# Mutations in a minibinder against a DUF1013 domain-containing protein

The target is a DUF1013 domain-containing protein from Alphaproteobacteria.

Target sequence: MSDNKPLMPLATAVWLVDNTALSFSQISQFCQLHELEVQSIADGEDAYKMQGLNPIASGQLTMDEIKRCEQDPSASLQLQNKKSESIQTNIKAKKYLPLSVRQERPKAIAWLIREYGKVLTDTQIAKLTSSTKPTVANIRAGNQSQPITEFRNPMDLGLCSYEDLEALVEKGQRKAEKEKKAKEKEKAAQLSPTTIS

Starting binder sequence: SIKKLKKIIKRTRERIRRAARKIERLKRELKRTKDPEEREYIKEELEQQIRIYNHWIKRLASLEILLRILERAGNN

Backbone model:
């Protein structure tokens, strides 16, 4: 039952709305959400303003599967459940990462900054990628000697699990919502309606 | 709810602008990229962004029609 449900269904729907041409019906069926919820995401309602999570990165969908369903509105997205299980292995031996993974690490840092830089701190990104806070800060600021032109999913490299990422993203989203509500309260206190329309 | 619909249209136009900016970035990257494998990757991303752009253009058209209908009804 729950094995047919994608990880973080609401955040997955946000990503699919923002990054695909899938119909709202296709997204709602895959994420097990009501179609009106998906429409609310698309319409930019405040309750759904959150950072999306990329289901391709977890192996839950392939780009080919998304393209198939974009070409056929009656088609249903198929969850790649078994790949998701194989990706969820604990990363116990960070000290023993293969050289190829370590060489790809800056691309994974850049990926996290692009996808979740507003909700993840440099310390959290460093932890997820087995790097250092100064390294992440330099990449975020663009201070590296060679620009990073490719992005690699850190879960594909085995640097972290989706459970680890989901927990940190959820924490950061709650902090961001708290800050936005405080800003809206301050702004509302300084402004009064001049007209009622 | 004309006010709510105008907010939704504004959000939809922002999605279109975002896709358009990505398309222009990908076109520039394609011009300066020589490796055939990287060019194919960029072309696939460009095609995806064009599909996203067209998707939101279609939704905008529907929303603008709905706005016109609601504004006409409010004038009666």
């Amino acid at each position: 039952m729950s094995d047919n449900k994608p990880l973080m269904p609401l955040a997955t729907a946000v990503w699919l709305v923002d990054n695909t041409a899938l119909s709202f019906s296709q997204i709602s069926q895959f994420c097990q959400l009501h179609e009106l919820e998906v429409q609310s995401i698309a319409d930019g309602e405040d309750a759904y303003k959150m950072q999306g999570l990329n289901p391709i990165a977890s192996g839950q969908l392939t780009m080919d599967e998304i393209k198939r369903c974009e070409q056929d509105p009656s088609a249903s997205l198929q969850l790649q459940n078994k790949k998701s299980e194989s990706i969820q292995t604990n990363i116990k031996a960070k000290k023993y990462l293969p050289l190829s993974v370590r060489q790809e690490r800056p691309k994974a840092i850049a990926w996290l900054i692009r996808e979740y830089g507003k909700v993840l701190t440099d310390t959290q990104i460093a932890k997820l990628t087995s790097s250092t806070k100064p390294t992440v800060a330099n990449i975020r600021a663009g201070n590296q000697s060679q620009p990073i032109t490719e992005f690699r999913n850190p879960m594909d490299l085995g640097l972290c699990s989706y459970e680890d990422l989901e927990a940190l993203v959820e924490k950061g989203q709650r902090k961001a919502e708290k800050e936005k509500k405080a800003k809206e309260k301050e702004k509302a206190a300084q402004l009064s309606p001049t007209t009622i329309s | 709810s004309i006010k709510k619909l105008k907010k939704i249209i504004k959000r939809t136009r922002e999605r279109i602008r975002r896709a358009a900016r990505k398309i222009e970035r990908l076109k520039r990257e394609l011009k300066r990229t020589k490796d055939p494998e990287e060019r194919e990757y960029i072309k696939e991303e460009l095609e995806q962004q064009i599909r996203i752009y067209n998707h939101w253009i279609k939704r905008l058209a529907s929303l603008e029609i709905l706005l016109r209908i609601l504004e006409r009804a409010g004038n009666n």

All structures and binding outcomes described here come from prediction, and none has been measured.

## I8→L + I52→Q

Carrying I8→L + I52→Q, the binder is predicted to be far weaker than the starting design, which remains the incumbent, or best so far. The binder's I8, on helix 1, rests against target D43, and its I52, on helix 2, against target N19 and T20. The mutant cannot be placed reliably, so its contacts are unknown. Altered branching at position 8 or added polarity at 52 could spoil the fit, but the two effects cannot be separated.

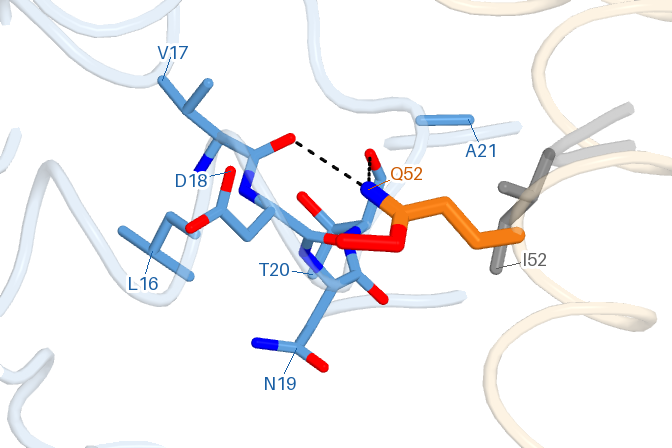
I52→Q near target N19 and T20, with the old side chain in gray, the new one in orange and target residues in blue. Each close-up shows one of several predicted models, with close polar atoms joined by dashes; the discussion ignores those that don't recur across predictions.

## R59→T

When R59→T is put into the binder, predicted affinity falls sharply. The incumbent's R59 lies against target F24 and forms a salt bridge with target D43, whereas the mutant has no dependable binding mode. Threonine is short and uncharged, so it probably replaces neither interaction.

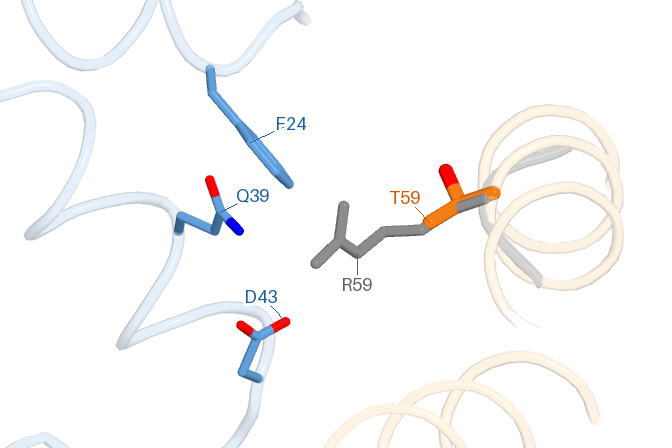
R59→T superimposed on the incumbent's pose, with target F24, Q39 and D43.

## R15→M

The R15→M design is predicted to associate less readily than the incumbent. Binder R15 forms a salt bridge with target D18, hydrogen-bonds to the target backbone at I41 and A42, and leans on A42. Methionine only packs against D18. It offers a long, flexible chain, but the loss of charge and hydrogen-bond donors plausibly explains the decline.

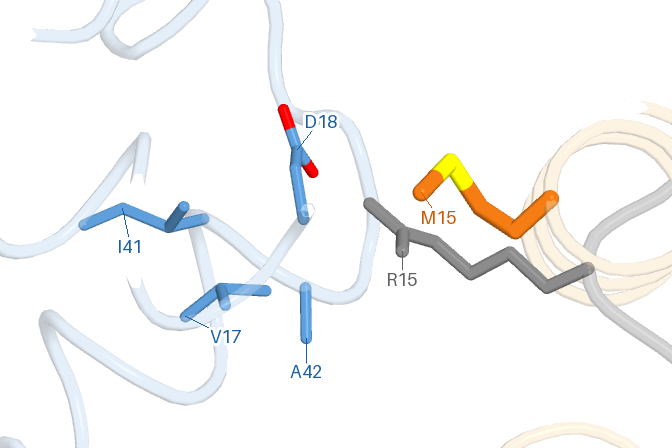
R15→M beside target D18, I41 and A42.

## R11→F

Incorporating R11→F is expected to boost affinity greatly, and this design becomes the incumbent. Binder R11 touches target D43 and G44 without forming a salt bridge. Phenylalanine keeps both contacts and adds target A42 as the binder shifts position. A flat, nonpolar ring may cover this helix end and adjoining loop better than a flexible arginine whose charge goes unpaired.

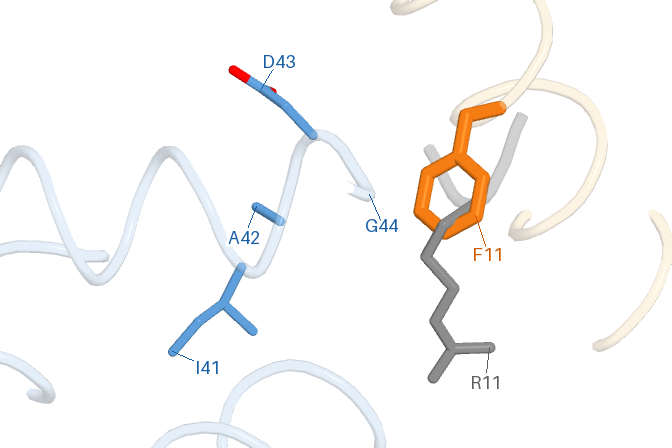
R11→F beside target A42, D43 and G44.

## R59→K

Introducing R59→K lowers predicted affinity steeply, and the mutation is dropped. Where arginine engages target F24 and pairs with D43, lysine only grazes target Q39 and D43. The binder also moves, and its F11 loses contact with target A42. Since threonine fares poorly too, the site appears to need arginine's reach and planar guanidinium group, beyond positive charge alone.

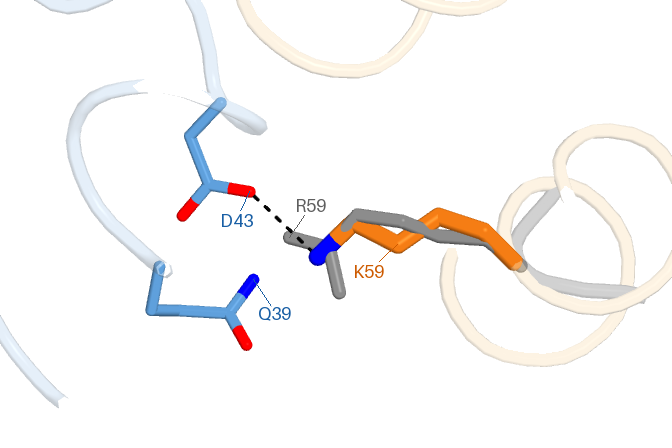
R59→K near target Q39 and D43, with the earlier binder superimposed on the new pose.

## Y41→G + E45→D

Carrying Y41→G + E45→D, the binder is predicted to be stronger than the incumbent, and both mutations are carried forward with R11→F. Binder Y41 lies against target T123 and K127, while the glycine only brushes target Y96. Binder E45 has no stable contact, but the shorter aspartate packs against target Y96 and P98 and hydrogen-bonds to Y96 and the backbone of L99.

The pose changes as well, bringing binder K22 and R25 onto target L99 and letting K22 hydrogen-bond to target S100. Removing the bulky ring may allow this approach while aspartate secures it, although neither mutation is tested alone.

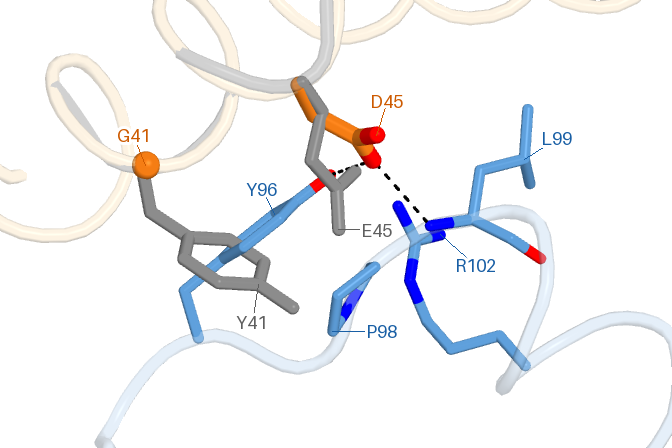
Y41→G + E45→D near target Y96, P98 and L99, with the earlier binder superimposed on the new pose.

## K4→R

With K4→R in the binder, predicted affinity roughly holds, and the incumbent stays. Binder K4 makes only glancing contact with target E45, whereas arginine forms a salt bridge to it. Elsewhere, the bridge between binder E37 and target K95 disappears, so gain and loss may cancel.

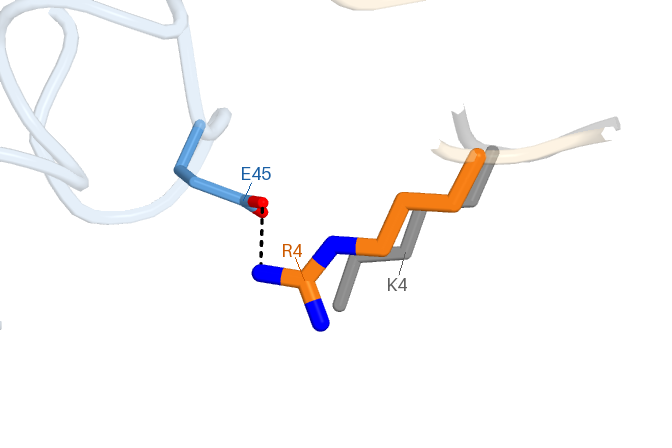
K4→R beside target E45.

## T33→S

The T33→S design is predicted to associate about as readily as the incumbent and is not retained. Neither side chain at this binder loop position contacts the target consistently, which fits the neutral result. The bridge from binder E37 to target K95 is again lost, suggesting that it contributes little.

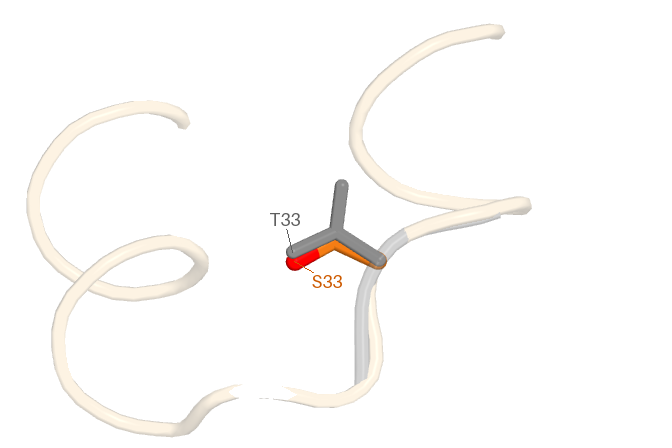
T33→S, with no target residue near enough to be shown.

## E29→R + W56→Y

Incorporating E29→R + W56→Y is expected to reduce affinity severely. In the incumbent, E29 forms a salt bridge with target R102, and W56 sits on the hydrophobic target residues V17, F24 and A42. No trustworthy complex emerges for the mutant. The charge reversal could repel R102, and the smaller, more polar tyrosine could cover the hydrophobic patch poorly; either or both may be responsible.

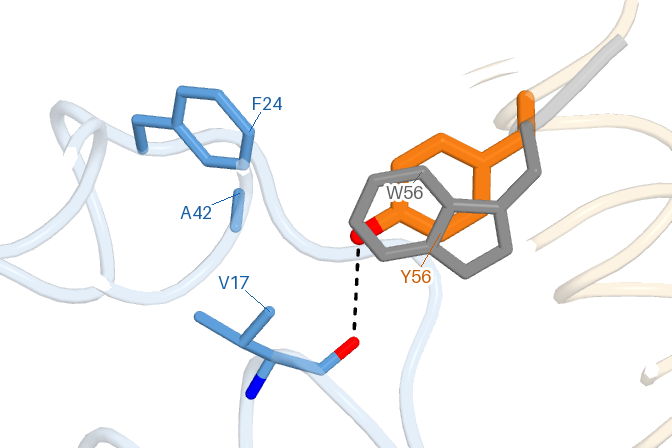
W56→Y beside target V17, F24 and A42.

## I8→N + I42→F

Introducing I8→N + I42→F greatly lowers computed affinity. The incumbent's I8 contacts target D43 and its I42 contacts target Y96, but the mutant's placement is uncertain. Asparagine removes nonpolar surface, while phenylalanine may crowd Y96. The paired result does not show which matters more.

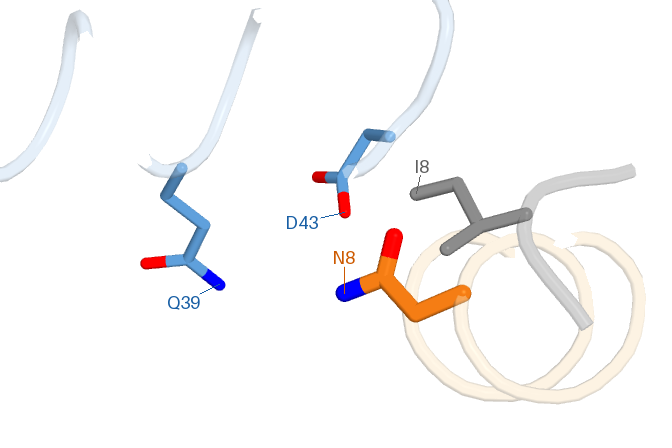
I8→N near target Q39 and D43.

## Q49→L

Carrying Q49→L, the binder is modelled as weaker than the incumbent. Binder Q49 only skims target S100, and leucine makes no lasting contact. The binder shifts, however, losing the hydrogen bond from K22 to target S100 and the packing of R25 on target L99. These indirect losses seem to outweigh any relief from separating binder R25 and the similarly charged target R102.

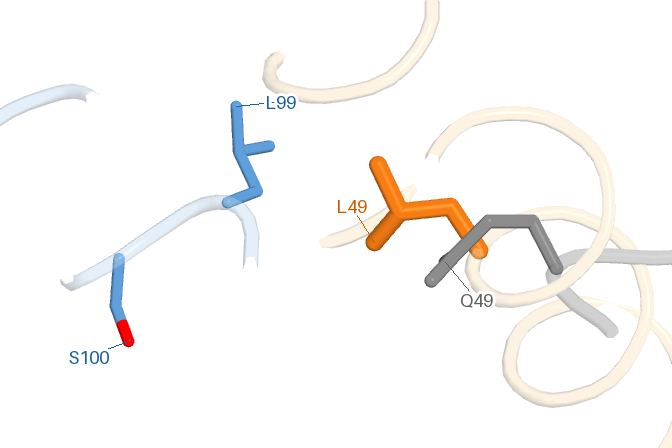
Q49→L near target L99 and S100.

## I8→L + G41→A

When I8→L + G41→A enters the binder, predicted affinity falls far below the incumbent's. Beforehand, binder I8 meets target D43 and G41 lightly touches target Y96; afterwards, no reliable pose is found. An added methyl group might obstruct the approach to Y96, but leucine at position 8 could equally account for the loss.

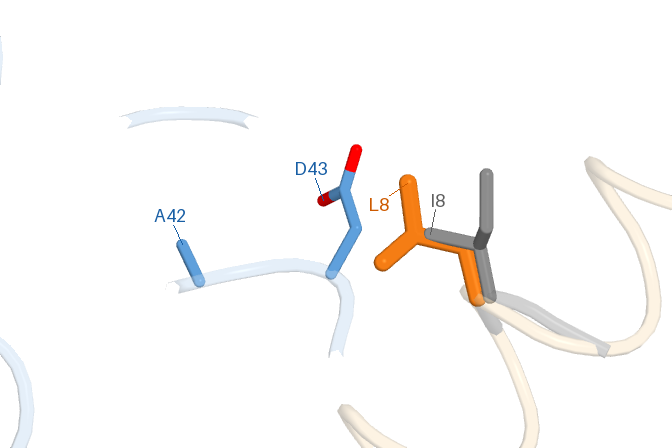
I8→L overlaid on the incumbent's pose, with target A42 and D43.

## R15→L

The R15→L design is predicted to associate far less readily than the incumbent. Its bound arrangement is unresolved, but leucine cannot reproduce arginine's salt bridge to target D18 or its hydrogen bonds to the target backbone at I41 and A42. Together with the methionine result, this suggests that the position depends on polar interactions that hydrophobic bulk does not replace.

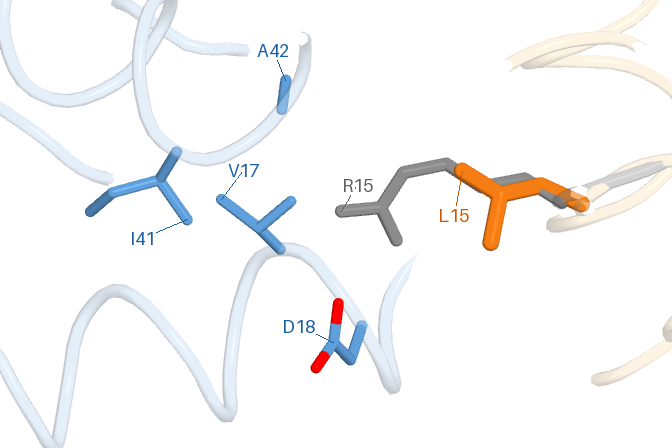
R15→L overlaid on the incumbent's pose, with target D18, I41 and A42.

## F11→Y + R15→M

Incorporating F11→Y + R15→M is expected to cut affinity drastically. The incumbent's F11 covers target A42, D43 and G44, next to the polar contacts of binder R15, and the mutant yields no convincing pose. Because R15→M is unfavorable by itself in the starting design, it probably contributes here. The effect of the tyrosine hydroxyl remains unknown.

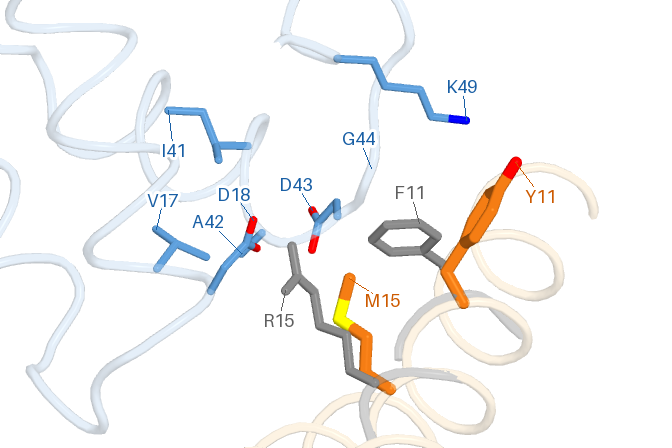
F11→Y + R15→M superimposed on the incumbent's pose, with target D18, I41, A42, D43 and G44.

## I8→L + E37→Q

Introducing I8→L + E37→Q lowers predicted affinity sharply, leaving the incumbent in place. Binder I8 packs against target D43 and E37 pairs with target K95, while the mutant cannot be positioned with confidence. Glutamine removes the charge, yet two earlier designs lose that salt bridge at little predicted cost. Suspicion therefore falls on I8→L, shared by three much poorer designs but never isolated.

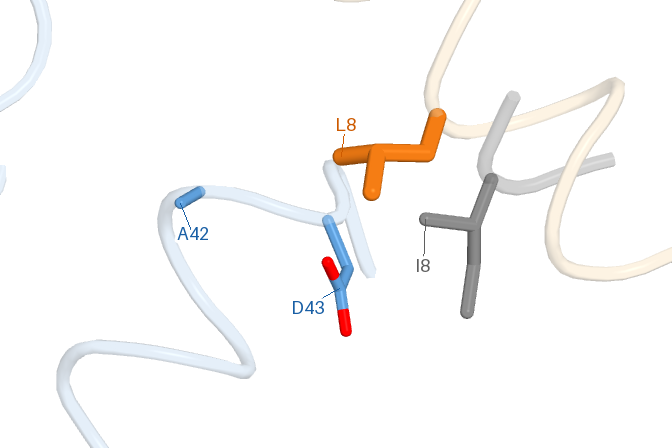
I8→L beside target A42 and D43.

## R11→F + Y41→G + E45→D and what the predictions favor

The best design overall carries R11→F + Y41→G + E45→D. It is predicted to bind far more strongly than the starting design, through a confidently modelled interface.

Final binder sequence: SIKKLKKIIKFTRERIRRAARKIERLKRELKRTKDPEEREGIKEDLEQQIRIYNHWIKRLASLEILLRILERAGNN

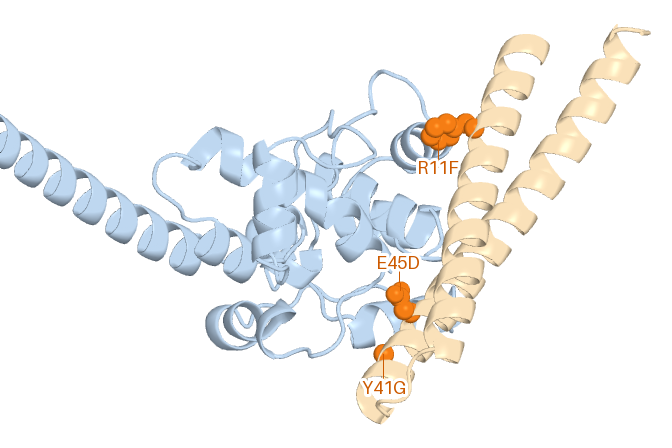
The whole final complex, with the target in pale blue, the binder in pale orange and the side chains changed by R11→F + Y41→G + E45→D as orange spheres.

Around target D18, F24 and I41 to G44, the predictions favor arginine at binder positions 15 and 59, where it combines a salt bridge with packing, and phenylalanine at 11. Single mutations support all three choices. Keeping the binder's hydrophobic I8, I52 and W56 also appears favorable, though that evidence comes only from paired mutations. Binder Q48 and R51 make polar contacts with target E70, and binder H55 rests on target A21, but these positions are untested.

Along target Y96 to R102, the predictions favor glycine at binder position 41 together with a hydrogen-bonding aspartate at 45, and glutamine over leucine at 49. In the model, binder K22, R25 and L26 gather around target L99, binder I42 meets target Y96, and the binder's acidic E29 pairs with target R102.

The predictions argue against nonpolar replacements for binder R15, against shorter side chains at 59 even when the charge is kept, and, more tentatively, against replacing I8. They give little reason to prioritize salt bridges from binder positions 4 or 37 over the arginine anchors and the close packing beside them.